Substitutions in a helical minibinder for a 2Fe-2S ferredoxin

The target was a 2Fe-2S ferredoxin from the bacterial candidate phyla, or possibly one domain of it. Ferredoxins carry electrons on iron-sulfur clusters.

Target sequence: MGQEDEAVWTRVCRADEVPANGMKAFAVGGTSVLIVHTGAEFVAFQAMCPHEAIPLEQGIHDGCLLTCLEHTWQFDLKTGAPVGEAEEGLTGYRLREEGGAIYVALE

Starting binder, 72 residues: SFEALMEAMRRRLIALVMLGYNRQAIRDARRVLREMKRLEPKTERNLERIERLGRLINRYERKVRRKERAAQ

This is the structural model for those sequences.
């Protein structure tokens, strides 16, 4: 964890449970978190599409954009910002990888 | 069924992004889209999905063409 970090870090999964270019949702402390391996890093977001309650893990991503296939809303994987036809972005969570495990700050 | 075609489309789009945005994968995705357009009866939900998937495939095809130009 970082020196300036006073957040509560919750363990989500082993890093190897989300292979490169994959993504998977995990139940964590009463909520659900999407862990995405962009090919370069791990990022964490809300698990459900903000347009409708569709699991984002059922979509696709190319390392840069996450696409929900129900209405083809797209989201920037660096920021969660909406792209193209999407009208809302994704809530993101701070993420740290330590000791082969992934942790998020759910706040 | 339409949901079976959605899963087939998902597999085509996964192949497209995983294989680096090639023309064959675009053609494969468009073939599934044509099957979706032919399947009756259509709900308003499925008509909207078809329209949006068509626009998504067009966005991916533009990426394929940009990639091809950069390789030349």
């Amino acid at each position: 964890m970082g020196q300036e970090d006073e957040a509560v870090w919750t363990r989500v999964c082993r890093a190897d449970e989300v292979p490169a270019n994959g993504m998977k949702a995990f139940a964590v402390g009463g909520t659900s978190v999407l862990i995405v391996h962009t090919g370069a890093e791990f990022v964490a977001f809300q698990a459900m599409c903000p347009h409708e309650a569709i699991p984002l893990e059922q979509g696709i991503h190319d390392g840069c954009l996450l696409t929900c296939l129900e209405h083809t809303w797209q989201f920037d994987l660096k920021t969660g910002a909406p792209v193209g036809e999407a009208e809302e972005g994704l809530t993101g969570y701070r993420l740290r990888e330590e000791g082969g495990a992934i942790y998020v700050a759910l706040e | 069924s339409f949901e079976a075609l959605m899963e087939a489309m998902r597999r085509r789009l996964i192949a497209l992004v995983m294989l680096g945005y090639n023309r064959q994968a675009i053609r494969d995705a468009r073939r599934v889209l044509r099957e979706m357009k032919r399947l009756e009866p259509k709900t308003e939900r499925n008509l909207e999905r078809i329209e949006r998937l068509g626009r998504l495939i067009n966005r991916y095809e533009r990426k394929v063409r940009r990639k091809e130009r950069a390789a030349q």

The site on the target combined a short helix containing E57 and Q58, loops bearing I60, D62, L69, E70, H71 and E85, and strand residues including N21, T67 and T72. It offered nonpolar patches among acidic side chains, and the binder met it mainly with helices 1 and 3.

Structures and outcomes were all computed, not measured, with each effect inferred from how a structure prediction model scored the interface. Each variant was made from the best design so far, called the reference, and compared with it.

Changing M to Y at position 6 left the first variant far behind in the prediction. The binder's M6, in helix 1, had only grazed target L69, and with tyrosine there the model could not place the binder reliably. A rigid aromatic ring may fit this edge less easily than flexible methionine, but so faint a contact hardly explained so large a loss.

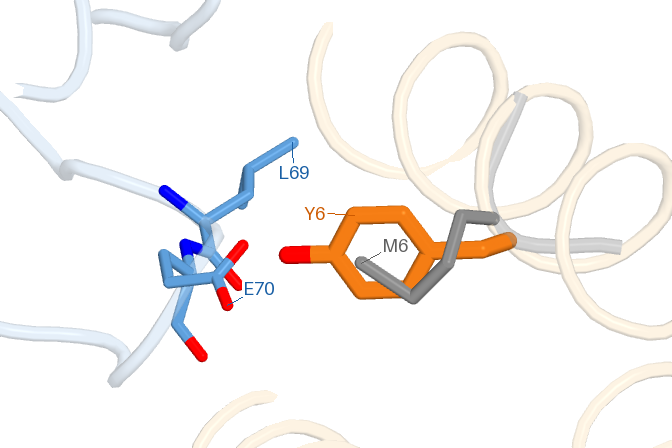
M to Y at position 6, laid onto the earlier pose near target L69 and E70, with the old side chain gray, the new one orange and target residues blue. Here and below, any dashes link polar atoms that lie close in one sampled model; a bond that most other predictions lack is treated as absent in the text.

V to I at position 17 was favored by the calculation. Both side chains packed from helix 1 against target D62, while the binder's K63 lost its salt bridge to that aspartate. Isoleucine keeps valine's branched, nonpolar character and adds a carbon, so it may have filled the space more fully. This variant became the reference.

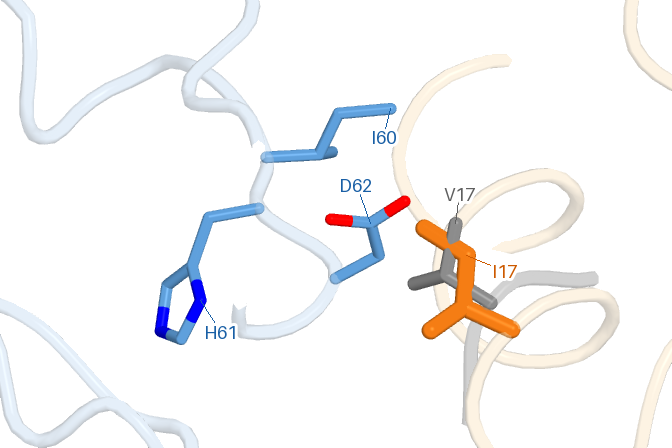
V to I at position 17, with target I60, H61 and D62.

With I to Q at position 14, the score was essentially unchanged. The isoleucine in helix 1 had rested on target I60, whereas glutamine only brushed I60 and H61. The binder's R10 lost its hydrogen bonds to the target backbone at Q58 and G59, but its I17 gained packing on I60, perhaps compensating for a polar residue beside a nonpolar patch. I14 was retained.

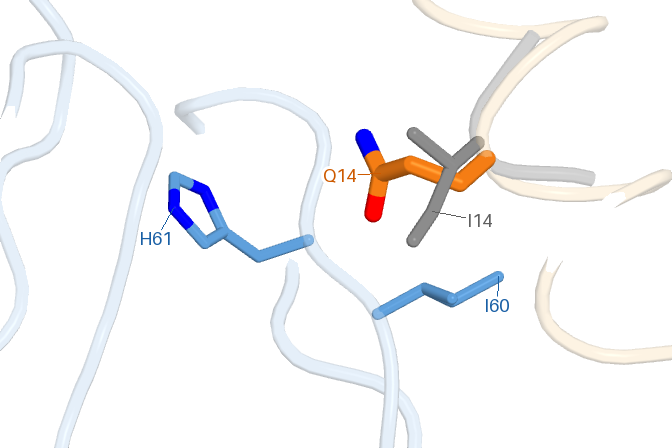
I to Q at position 14, with target I60 and H61.

R to W at position 52 was strongly disfavored. From helix 3, R52 had hydrogen-bonded to the backbone of target H71, packed on H71 and T72, and formed a salt bridge with E85. The tryptophan variant had no dependable pose. Arginine combines a long stem for packing with a charged, hydrogen-bonding tip, and a bulky neutral ring presumably could not do both jobs.

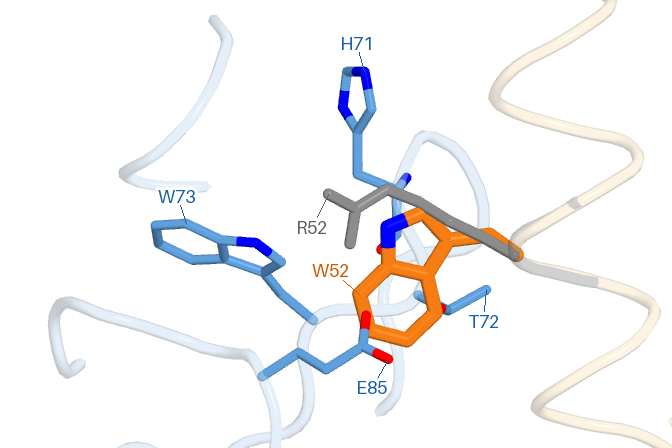
R to W at position 52, laid onto the earlier pose near target H71, T72 and E85.

The substitution of R to K at position 45 was far inferior by the score. Lysine preserved the salt bridge from this helix 3 position to target E70, and the binder's I17 gained contact with target I60. However, binder R49 stopped packing on E70, and R52 lost both its hydrogen bond to H71 and its salt bridge to E85. Charge alone was evidently insufficient. Arginine's longer reach and broader tip may have held the helix where its neighbors could engage.

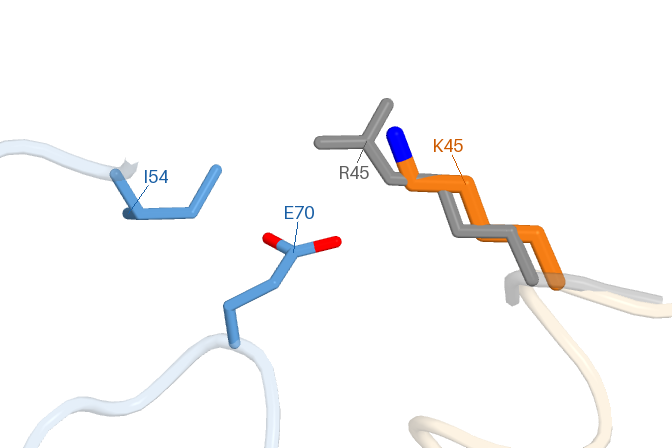
R to K at position 45, with target I54 and E70.

A variant combining R to M at position 45 with E to A at position 48 also came out far behind. In helix 3, neutral methionine gave up the salt bridge and scarcely reached target E70, while alanine lost the glutamate's packing on H71. The binder's R52 moved its backbone hydrogen bond from H71 to E70, and M6 and R49 lost packing, although I17 gained some on I60. The result fitted a need for arginine at 45, but the two substitutions could not be judged separately.

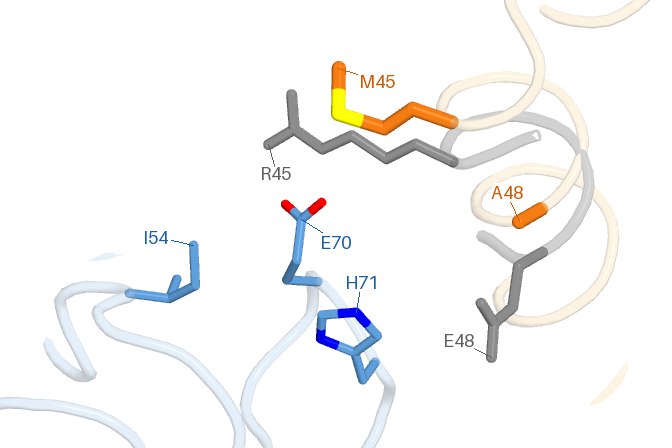
R to M at position 45 and E to A at position 48, with target I54, E70 and H71.

L to I at position 56 was expected to give a much weaker binder. L56 had packed from helix 3 on target T72, and its replacement left the model without a trustworthy arrangement of the two chains. These side chains are isomers, which pointed to shape: isoleucine branches closer to the backbone and may not have reached the same surface.

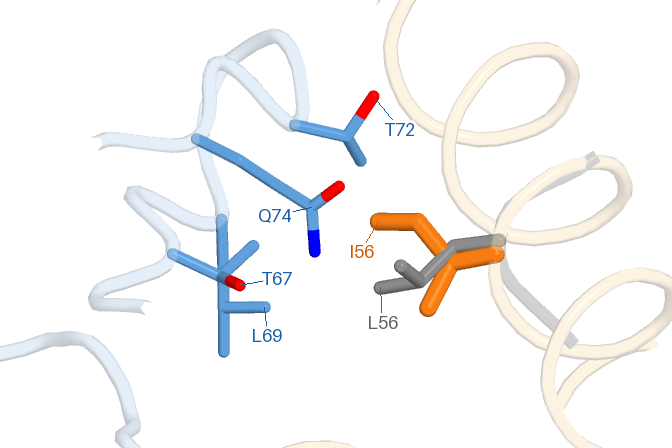
L to I at position 56, laid onto the earlier pose near target T67, L69 and T72.

Pairing R to Y at position 52 with K to E at position 63, both in helix 3, produced a far inferior score. No reliable pose emerged. Tyrosine removed the charge that had paired with target E85, and glutamate put a negative charge where K63 had lightly touched target D62. Either could have hurt, and this variant alone did not distinguish them.

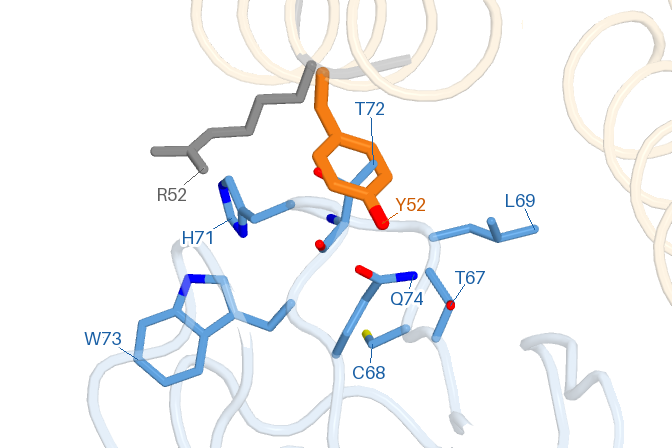
R to Y at position 52, laid onto the earlier pose near target H71, T72 and W73.

The calculation heavily disfavored R to H at position 10 together with R to Q at position 49. R10, in helix 1, had hydrogen-bonded to the target backbone at Q58 and G59 and packed on Q58 and L69. R49, in helix 3, had packed on and formed a salt bridge with target E70. The binder now adopted a different pose, with H10 on target I60 and bonded to the H61 backbone, and Q49 against target P19. Shortening side chains on both helices probably undermined the original fit, though neither substitution was isolated.

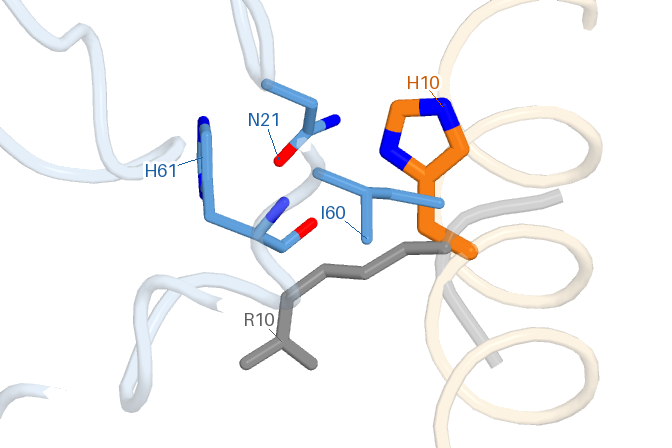
R to H at position 10, with the old binder laid onto the new pose near target N21, I60 and H61.

R to E at position 11 came out ahead in the prediction. Neither residue at this helix 1 position made steady contact with the target, so the contacts did not explain the gain. Glutamate might have eased repulsion within the binder's run of arginines at positions 10 to 12. The new reference carried both I17 and E11.

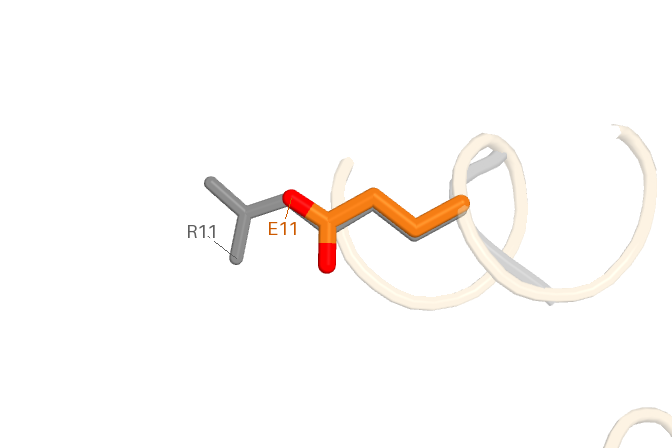
R to E at position 11, with no target residue close enough to be drawn.

For R to G at position 10, the prediction was of a much weaker binder. Glycine had no side chain to replace the arginine's hydrogen bonds to the target backbone at Q58 and G59 or its packing on Q58 and L69, and the model found no convincing pose. Glycine also tends to loosen helices. Together with the histidine variant, this suggested that the position needed arginine's reach, although the glutamine variant at 14 had tolerated losing the hydrogen bonds themselves.

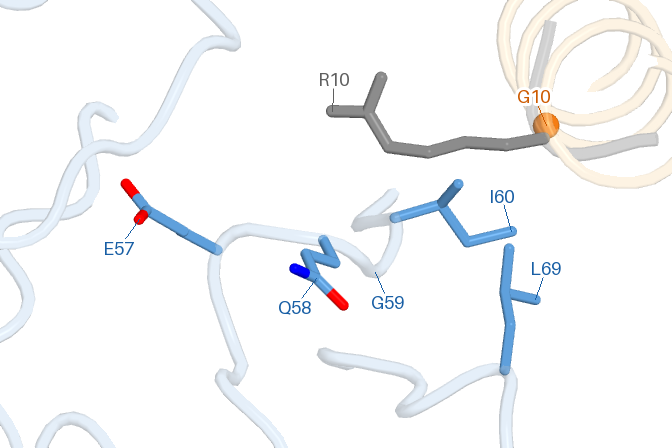
R to G at position 10, with target E57, Q58, G59 and L69.

On its own, R to Y at position 52 fell far behind the reference. Once more the binder could not be placed with confidence. Losing the arginine's contacts with target H71, T72 and E85 in favor of an aromatic ring was apparently enough, with no change at position 63. The effect of that earlier glutamate remained unknown.

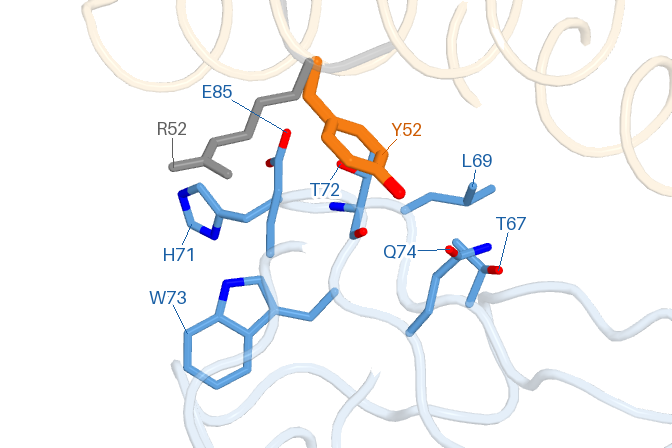
R to Y at position 52, laid onto the earlier pose near target H71, T72 and E85.

L to V at position 56 was markedly inferior by the score. Valine still packed on target T72, but the binder's E48 lost its packing on H71 and R49 lost its packing on E70. Valine and isoleucine both branch at the first side-chain carbon and suit helices less well than leucine. Their shared result suggested that leucine's shape helped seat helix 3 along the target.

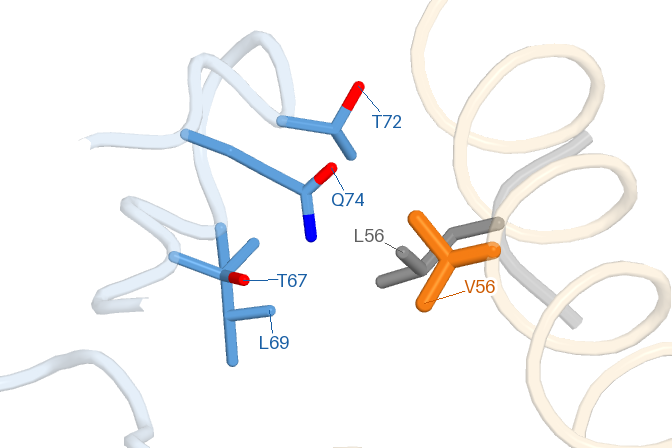
L to V at position 56, with target T67, L69 and T72.

The variant with R to E at position 52 was strongly disfavored in the calculation. Glutamate still packed on target H71 and T72, but it lost the backbone hydrogen bond and brought a like charge close to E85. The binder's E48 and L56 also lost their packing, while I17 gained contact with I60. Repulsion probably contributed, but what all the replacements at 52 had in common was the absence of arginine's positive tip.

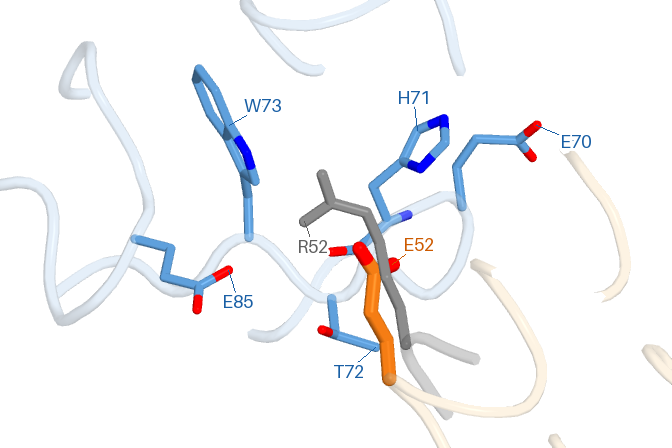
R to E at position 52, with target H71, T72 and E85.

L to G at position 19, combined with I to L at position 26, was superior by the score. These positions, in helices 1 and 2, had no steady target contact before or after. Any benefit may have come through the binder's own fold, but the contacts offered no explanation and neither substitution was tested alone. Both were carried into the reference.

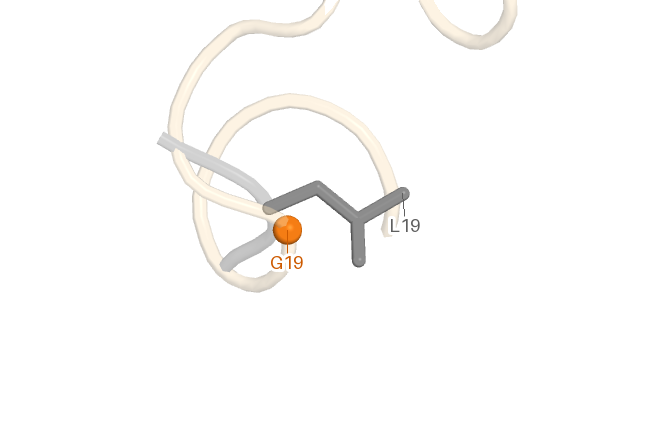
L to G at position 19, with no target residue close enough to be drawn.

Y to H at position 21 came out behind in the prediction. This loop tyrosine had only skimmed target D62 in the reference. The smaller histidine made no steady contact, and the binder's Y60 also stopped packing on target I60. The larger ring may have helped support that end of the interface, and Y21 was kept.

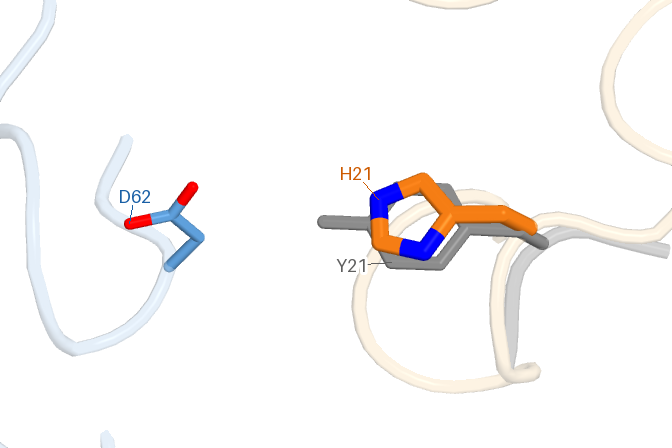
Y to H at position 21, with target D62.

R to A at position 12 with T to S at position 43 scored about level with the reference. Neither the helix 1 position nor the loop position engaged the target steadily in either form, which was consistent with the neutral result. The pair was not carried forward.

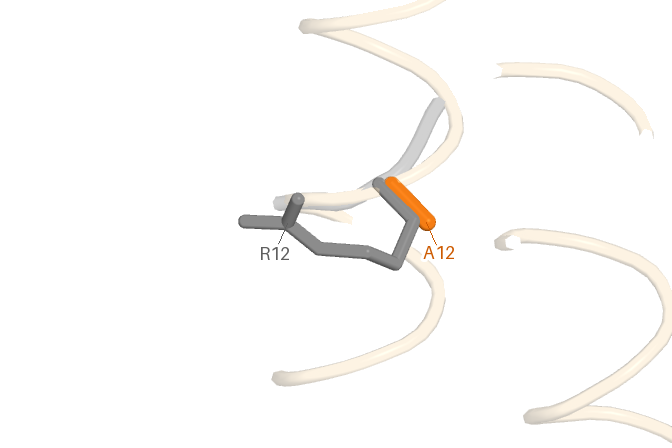
R to A at position 12, with no target residue close enough to be drawn.

The best design overall therefore carried R to E at position 11, V to I at position 17, L to G at position 19 and I to L at position 26. It was far superior to the start by the score, and its interface was predicted with confidence.

Final binder: SFEALMEAMRERLIALIMGGYNRQALRDARRVLREMKRLEPKTERNLERIERLGRLINRYERKVRRKERAAQ

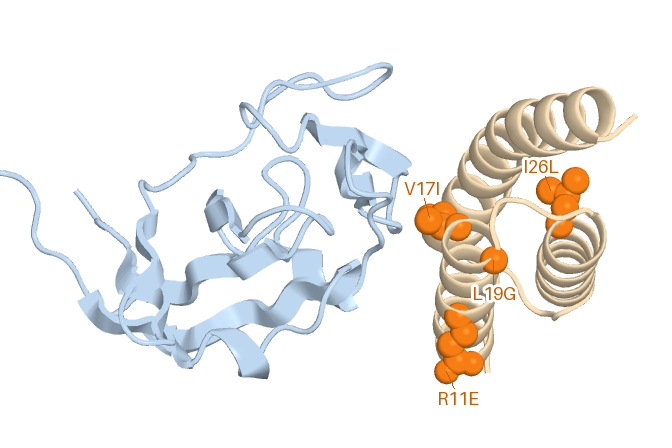
The whole final complex, with the target pale blue, the binder pale orange and the side chains that differ from the start as orange spheres.

For this target, the predictions favored binder arginines at position 10, reaching the target backbone from E57 to G59, at 45, pairing with E70, and at 52, engaging H71, T72 and E85. R49 and R55 added salt bridges to E70 and E85, though neither was tested alone. Packing was best served by leucine at 56 against target T67 and T72 and isoleucine at 17 against D62. Binder L13, I14 and Y60 covered target I60, with glutamine tolerated at 14, and methionine at 6 and tyrosine at 21 were preferred at the edges.

The calculations argued against aromatic or acidic residues at 52, lysine at 45, glycine at 10, tyrosine at 6, histidine at 21, and isoleucine or valine at 56. They favored preserving the central arginines and the leucine exactly, and seeking gains in a small increase in packing or at positions outside the interface.